Interviewer: A tryptophan in a loop marks the site on this target, an EVE domain-containing protein from Mycobacteriales.

The target sequence is: MLTDPDTSLPELRVDQRLFICSGTSWWEALEDIRTPREQQVFQGWDVDRHYRKGDWILTYLSTRPRVFLCWEQATQDATPTGKIWVDHDTSVLFSNLIVVDHIETRTGLTISSKRWFEGTEAQTIRHELTKELGYPRSWHGLDDIAGTGDGSVLNY

The starting minibinder, 87 residues long, is: MRYELPDMNYLRRMFERAKKDKKKRKEKLESLGTILLHNIIFYSHALRKVEKKAEEGGEEDKEMAEKLKKVIEELYELIDEVPEALK

Predicted complex (target, then binder):
Amino acid sequence: MLTDPDTSLPELRVDQRLFICSGTSWWEALEDIRTPREQQVFQGWDVDRHYRKGDWILTYLSTRPRVFLCWEQATQDATPTGKIWVDHDTSVLFSNLIVVDHIETRTGLTISSKRWFEGTEAQTIRHELTKELGYPRSWHGLDDIAGTGDGSVLNY
Amino acid sequence: MRYELPDMNYLRRMFERAKKDKKKRKEKLESLGTILLHNIIFYSHALRKVEKKAEEGGEEDKEMAEKLKKVIEELYELIDEVPEALK
């Protein structure tokens, strides 16, 4: 039996911080995932380079509406320009489309690149994301993603 | 290991409706690109997990892997149409 790795987030300990990483547009990210590993260039992914081994990195795509992609744990301290190294065993790639602006509204926090959180604020973000991961997968959030005044256009 | 597969007919219909939206064409096509990329990333990760289980002899895992490969290919085909539609 396989455990669905996308239904919960690893514990955020008191000595760990949550760093926000802004990814690229979806078209730039598409190019990145198609590029052979030896040719990859890590440009356009923006995070405060003060994270340390064991801190968590929450990444979103910059294309509107911004959606979260993944929750990952750093395996090394940041370097000014180097690759972001993460633990593939603890990483969570989100199964649900979670719009950044919705989480900002629920938490009252501004979630943007170069921000980092600790303590209650980080736990609040983790809590709201965990709630979103607990919902069944669904396509019904597309009206909110489009940001239109008429959600019925996306409901077929 | 079982994954709910994306509804490719629904996604294709979203694409066609977005192209027809006189007021919000660009916004909707860009949002669809985000949705498609998110699904490509998620299902590619799922495929890697399922393939590992299939190597261990799981017949259900082999069947799921083939389904995932097919839908991933379909997702790539659709997302590649989005830039042209944005012109």

How do they meet?

Designer: That tryptophan, target W139, touches binder P6, L11 and N39. The binder's helix 2 runs across the site, while helix 3 rests against target W26, L30 and R34. All structures and outcomes here are computed, not measured.

Interviewer: If T34Y/I35K/H38V is the only difference from the start, does binding stay the same?

Designer: No, predicted binding drops sharply. In helix 2, T34 touches target V67, I35 sits against target L97, L142 and I145, and H38 hydrogen-bonds to the target's F94 backbone. The variant cannot be placed reliably. A charge in that greasy patch is a plausible cause, but this step cannot separate the mutations.

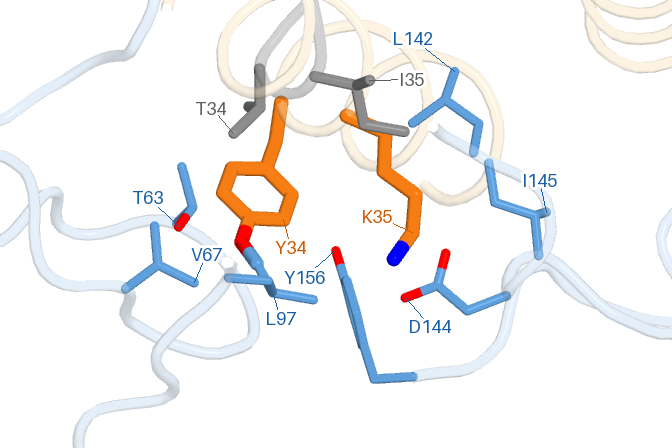
T34Y and I35K are shown with old side chains in gray, new ones in orange and target residues, including V67, L97, L142 and I145, in blue. These views use one predicted model apiece and draw its polar contacts as dashes; only those that persist from model to model count as bonds in the text.

Interviewer: Does P6W make the binder stickier?

Designer: No, it is predicted to be far less sticky. The loop proline rests on target W139. Tryptophan keeps that contact and reaches target L142, but binder Y10 loses L142 and binder L11 loses W139. The large ring may displace its neighbours.

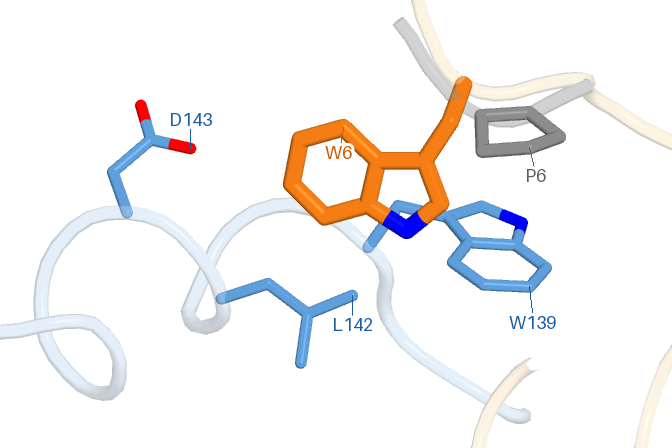
P6W is shown near target W139, L142 and D143, with the old binder laid onto the new pose.

Interviewer: Can M14S/T34S out-bind the running best, still the starting design?

Designer: No, the prediction has it falling short. Position 14 in helix 1 lets go of target L142, and position 34 trades target V67 for a light brush with W26 and T63. Both serines offer less nonpolar surface, so either could be responsible.

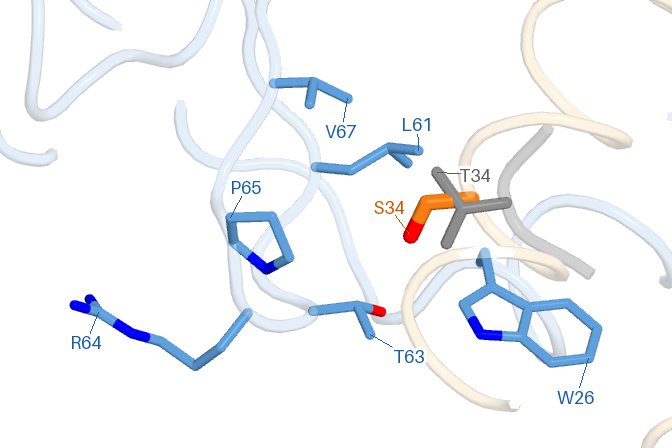
T34S is shown near target W26, T63 and V67.

Interviewer: Does binding survive E27H/H38L intact?

Designer: No, it is predicted to weaken. H27 in helix 2 picks up target Y156, but leucine's side chain cannot replace the hydrogen bond from H38 to the target's F94 backbone. Binder N39 also loses its bond to target R137. These polar losses may outweigh the gain.

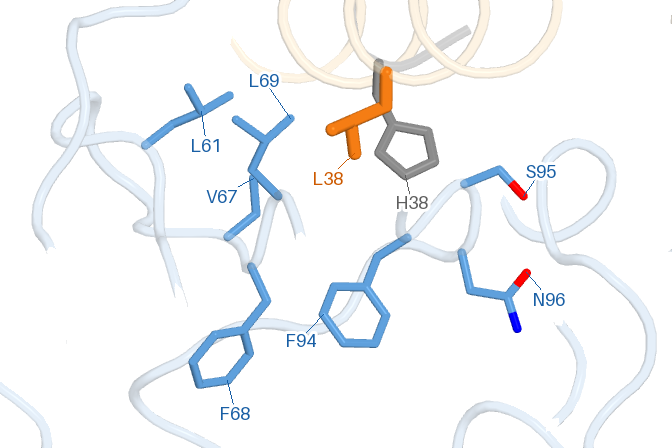
H38L is shown near target F94, S95 and N96.

Interviewer: Is N39M/K53R/P83F positive, negative or null for affinity?

Designer: Strongly negative, by prediction. M39 stays against target W139 but lacks asparagine's hydrogen bond to target R137. Position 83 in helix 3 moves from target W26 to W27, and position 53 has no lasting contact either way. The binder shifts, and its P6, Y10 and L11 lose contacts at target W139 and L142, which may explain the cost.

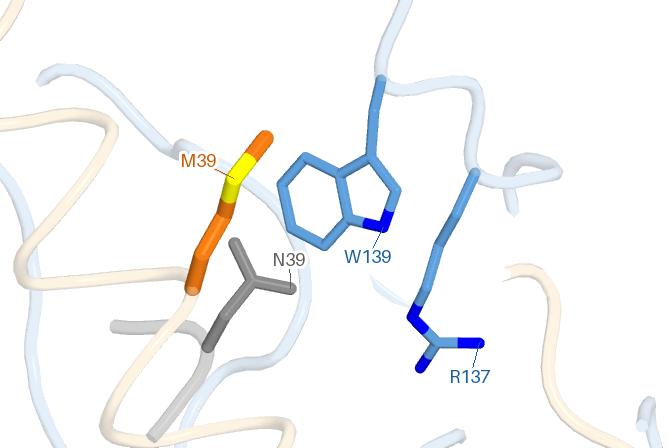
N39M is shown near target R137 and W139.

Interviewer: Where does E27M stand against the running best?

Designer: Level with it in predicted binding. Glutamate only grazes target A146 and G147, and methionine only grazes target L154 and Y156. The position seems peripheral, and despite new contacts elsewhere, the mutation is not kept.

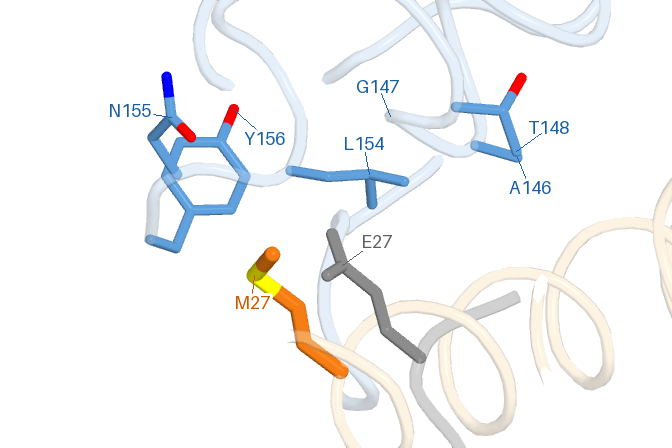
E27M is shown near target A146, G147, L154 and Y156.

Interviewer: With S31Y as the only difference, does binding stay the same?

Designer: Yes, about the same, as modelled. Serine in helix 2 skims the surface, whereas tyrosine lies against target P65, A146 and L154. There appears to be room for a ring, but the extra contact brings no clear benefit, so S31 stays.

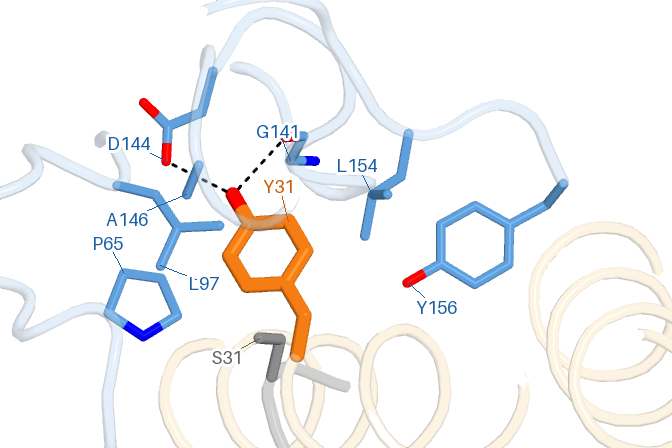
S31Y is shown near target P65, A146 and L154.

Interviewer: Does T34S/Y76F make it stickier?

Designer: No, much less sticky in the prediction. S34 trades target V67 for a hydrogen bond to T63, while F76 in helix 3 keeps tyrosine's contacts with target L30 and R34. Binder E30 and P83 both lose their hold on target W26. Removing just a methyl and a hydroxyl may be enough to change how the helices sit.

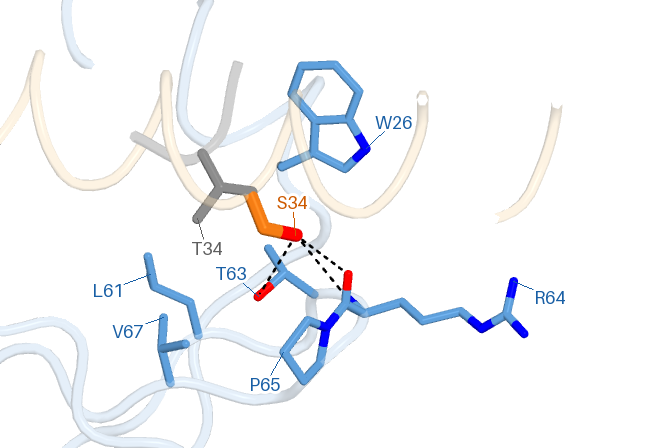
T34S is shown with target W26, T63 and V67.

Interviewer: Can K28N/H38S/F42K out-bind the running best?

Designer: No, it is expected to fall short. Position 28 keeps target V153. S38 bonds to the target backbone at S95 instead of F94, and K42 keeps target S95, loses D6 and bonds to the R137 backbone. The pose shifts, taking binder Y10 and M14 off target L142 and binder I35 off target L97. The new bonds may not repay that lost nonpolar contact.

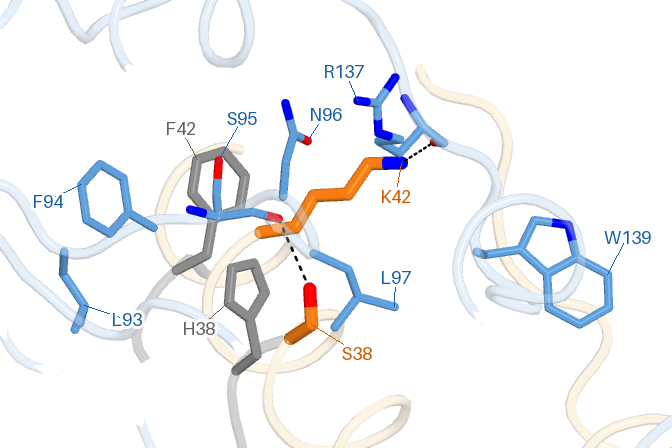
H38S and F42K are shown near target F94, S95, L97 and R137.

Interviewer: Does binding survive T34L/I35F intact?

Designer: No, modelled binding weakens. L34 keeps target V67 and adds W26, while F35 gives up target L97 and adds W139 and G141. Binder E30 swaps its backbone bond to target W26 for another hydrogen bond, and binder L37 loses target L61. The added bulk may disturb the fit of helix 2.

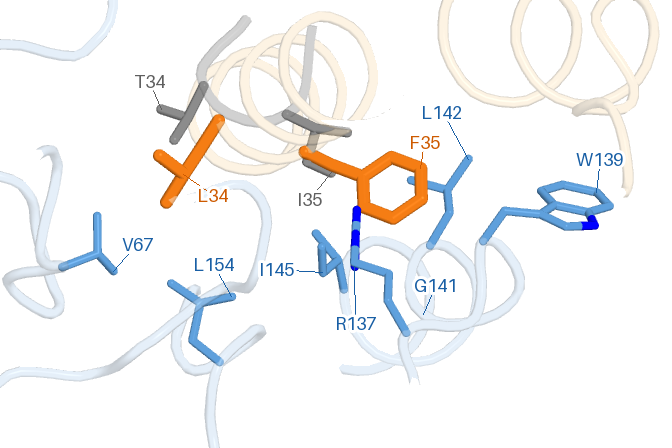
T34L and I35F are shown near target V67, W139, L142 and I145.

Interviewer: Rate S44K/P83Y as positive, negative or null for affinity.

Designer: Positive, the prediction says, and it becomes the running best. Proline touches only target W26, whereas Y83 spans W26 and W27. S44 has no regular partner, and K44 just reaches target I33. An aromatic ring against tryptophans is an appealing explanation, but neither mutation appears alone, and phenylalanine at 83 belongs to a losing combination.

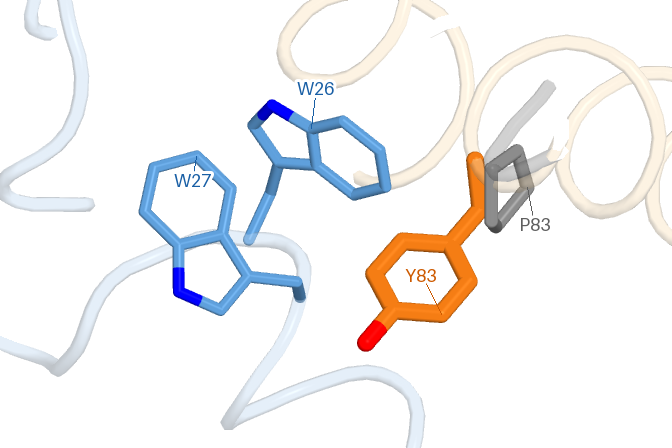
P83Y is shown near target W26 and W27.

Interviewer: Where does N9D stand relative to that design?

Designer: Level in computed binding. Neither asparagine nor aspartate at this helix 1 position holds a target contact, so the charge probably has little to act on. N9 stays.

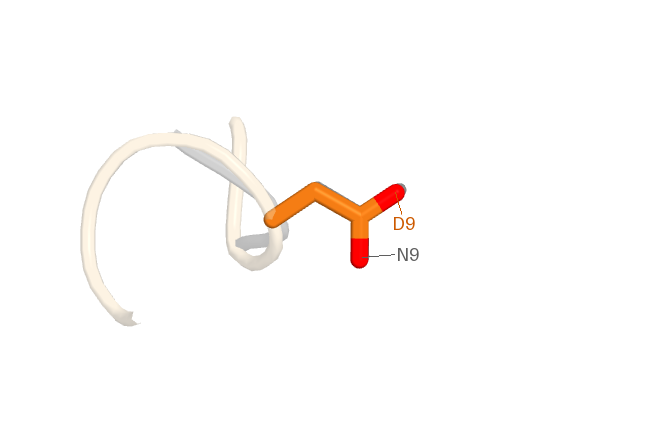
N9D is shown with no target residue close enough to draw.

Interviewer: If M14E/H38Q/H45V is the only difference, does binding stay the same?

Designer: No, predicted binding increases, and all three carry forward. In a shifted pose, Q38 keeps histidine's bond to the target's F94 backbone and adds one to S95, while trading target V67 and L69 for N96 and H140. E14 keeps target L142 but loses D143, and position 45 moves from target L93 to D6 and S95. Glutamine's flexible amide may suit this stretch of backbone, though the gain belongs to the set.

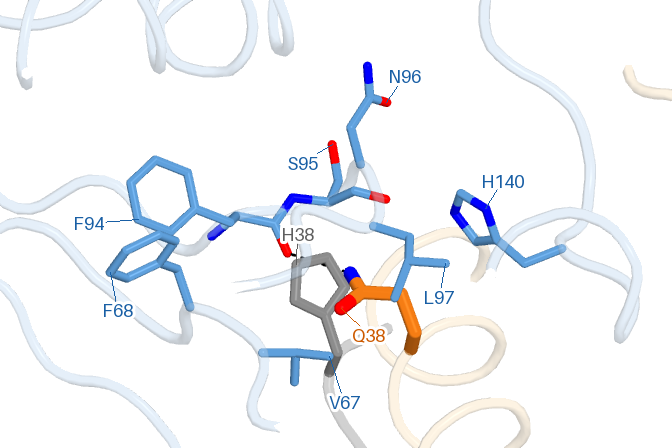
H38Q is shown near target F94, S95, N96, L97 and H140.

Interviewer: Does Y43N make this binder stickier?

Designer: No, far less sticky, as computed. In the running best, Y43 in helix 2 leans on target W139, and asparagine loses that contact. Binder E4 also leaves target S138 and W139, and binder Q38 loses its bond to target S95. The ring probably helps steady this whole side of the interface.

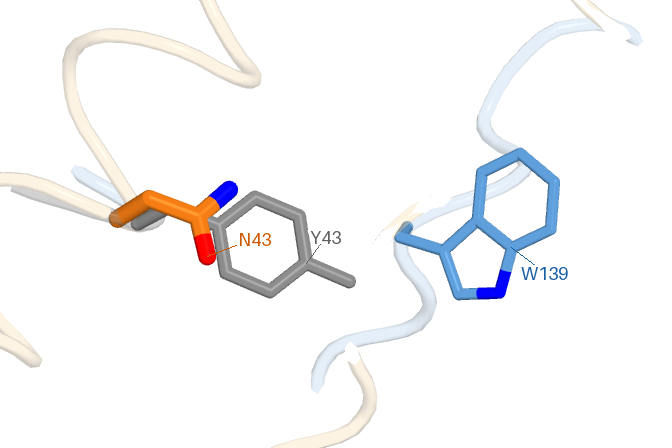
Y43N is shown near target W139.

Interviewer: Can R17P/L37I/F42Y out-bind the running best?

Designer: No, it is predicted to fall far short. L37 touches target W26, L30 and I33, but isoleucine keeps only W26. F42 touches target S95, R137 and S138, but tyrosine keeps only S95, and the pose shifts. Position 17 has no firm contact either way, yet proline could distort helix 1. Any of these might contribute.

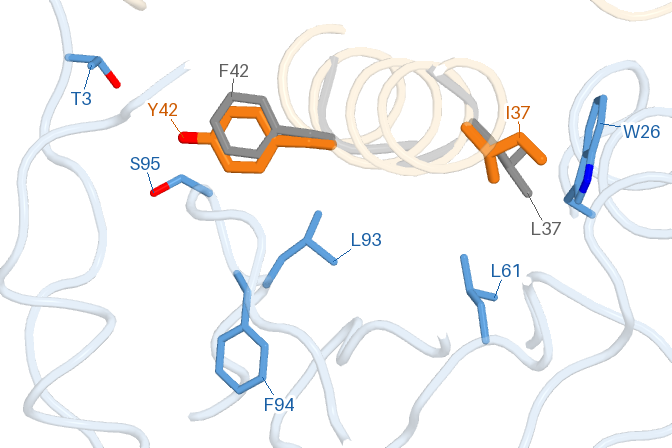
F42Y and L37I are shown near target W26, L61, L93 and S95, with the old binder laid onto the new pose.

Interviewer: Does binding survive K28T/S31V intact?

Designer: No, it weakens greatly in the prediction. Position 28 has no stable partner before or after, and V31 meets target L142, I145 and V153 where serine makes only glancing contact. The contacts do not explain the loss. Both new residues branch at the beta carbon, which might destabilize helix 2.

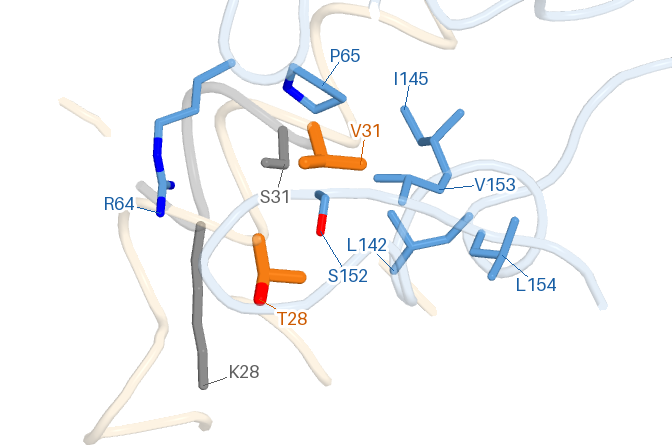
S31V and K28T are shown near target L142, I145 and V153.

Interviewer: Is E30N positive, negative or null for affinity?

Designer: Positive, as modelled, and it is kept. E30 in helix 2 makes a backbone hydrogen bond with target W26, and N30 also hydrogen-bonds to that residue. Binder L86 gains contact with W26, although binder K49 loses a salt bridge to target D4. A shorter, neutral side chain may fit better beside the tryptophan.

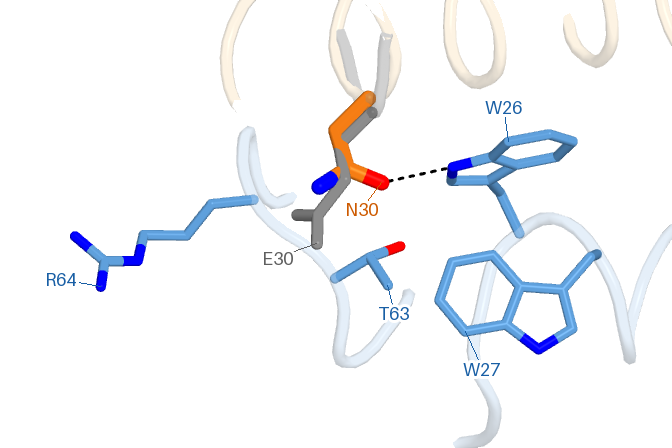
E30N is shown near target W26, W27, T63 and R64.

Interviewer: Which design is best overall?

Designer: The one carrying M14E/E30N/H38Q/S44K/H45V/P83Y. It is predicted to bind far better than the start, with a confidently modelled interface.

Its sequence is: MRYELPDMNYLRREFERAKKDKKKRKEKLNSLGTILLQNIIFYKVALRKVEKKAEEGGEEDKEMAEKLKKVIEELYELIDEVYEALK

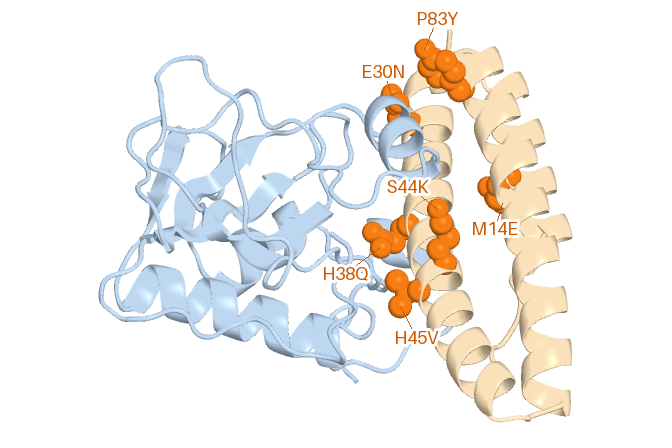
The final complex is shown with the target in pale blue, the binder in pale orange and side chains that differ from the start as orange spheres.

Interviewer: What does this target want from a binder?

Designer: The predictions favor covering both of its tryptophan patches. Target W139 is met by binder E4, P6, Y10, L11 and Y43, with single mutations supporting a compact proline at 6 and an aromatic ring at 43. Target W26 takes a hydrogen bond from the neutral N30 and nonpolar contact from L37, I79 and V82, while binder Y83 and L86 span target W26 and W27. Nearby, binder Y76 and the acidic D80 meet target R34.

Between the patches, the favored binder has threonine at 34, isoleucine at 35 against target L142 and I145, glutamine at 38 bonding to the target backbone, and phenylalanine at 42. Those preferences come from combined mutations, so they are less certain.

The predictions argue against tryptophan at 6 and asparagine at 43 and, more tentatively, against resizing 34, adding charge or bulk at 35, making 38 nonpolar, or putting proline inside helix 1. Extra contact at 27 or 31 brings no predicted gain in these steps.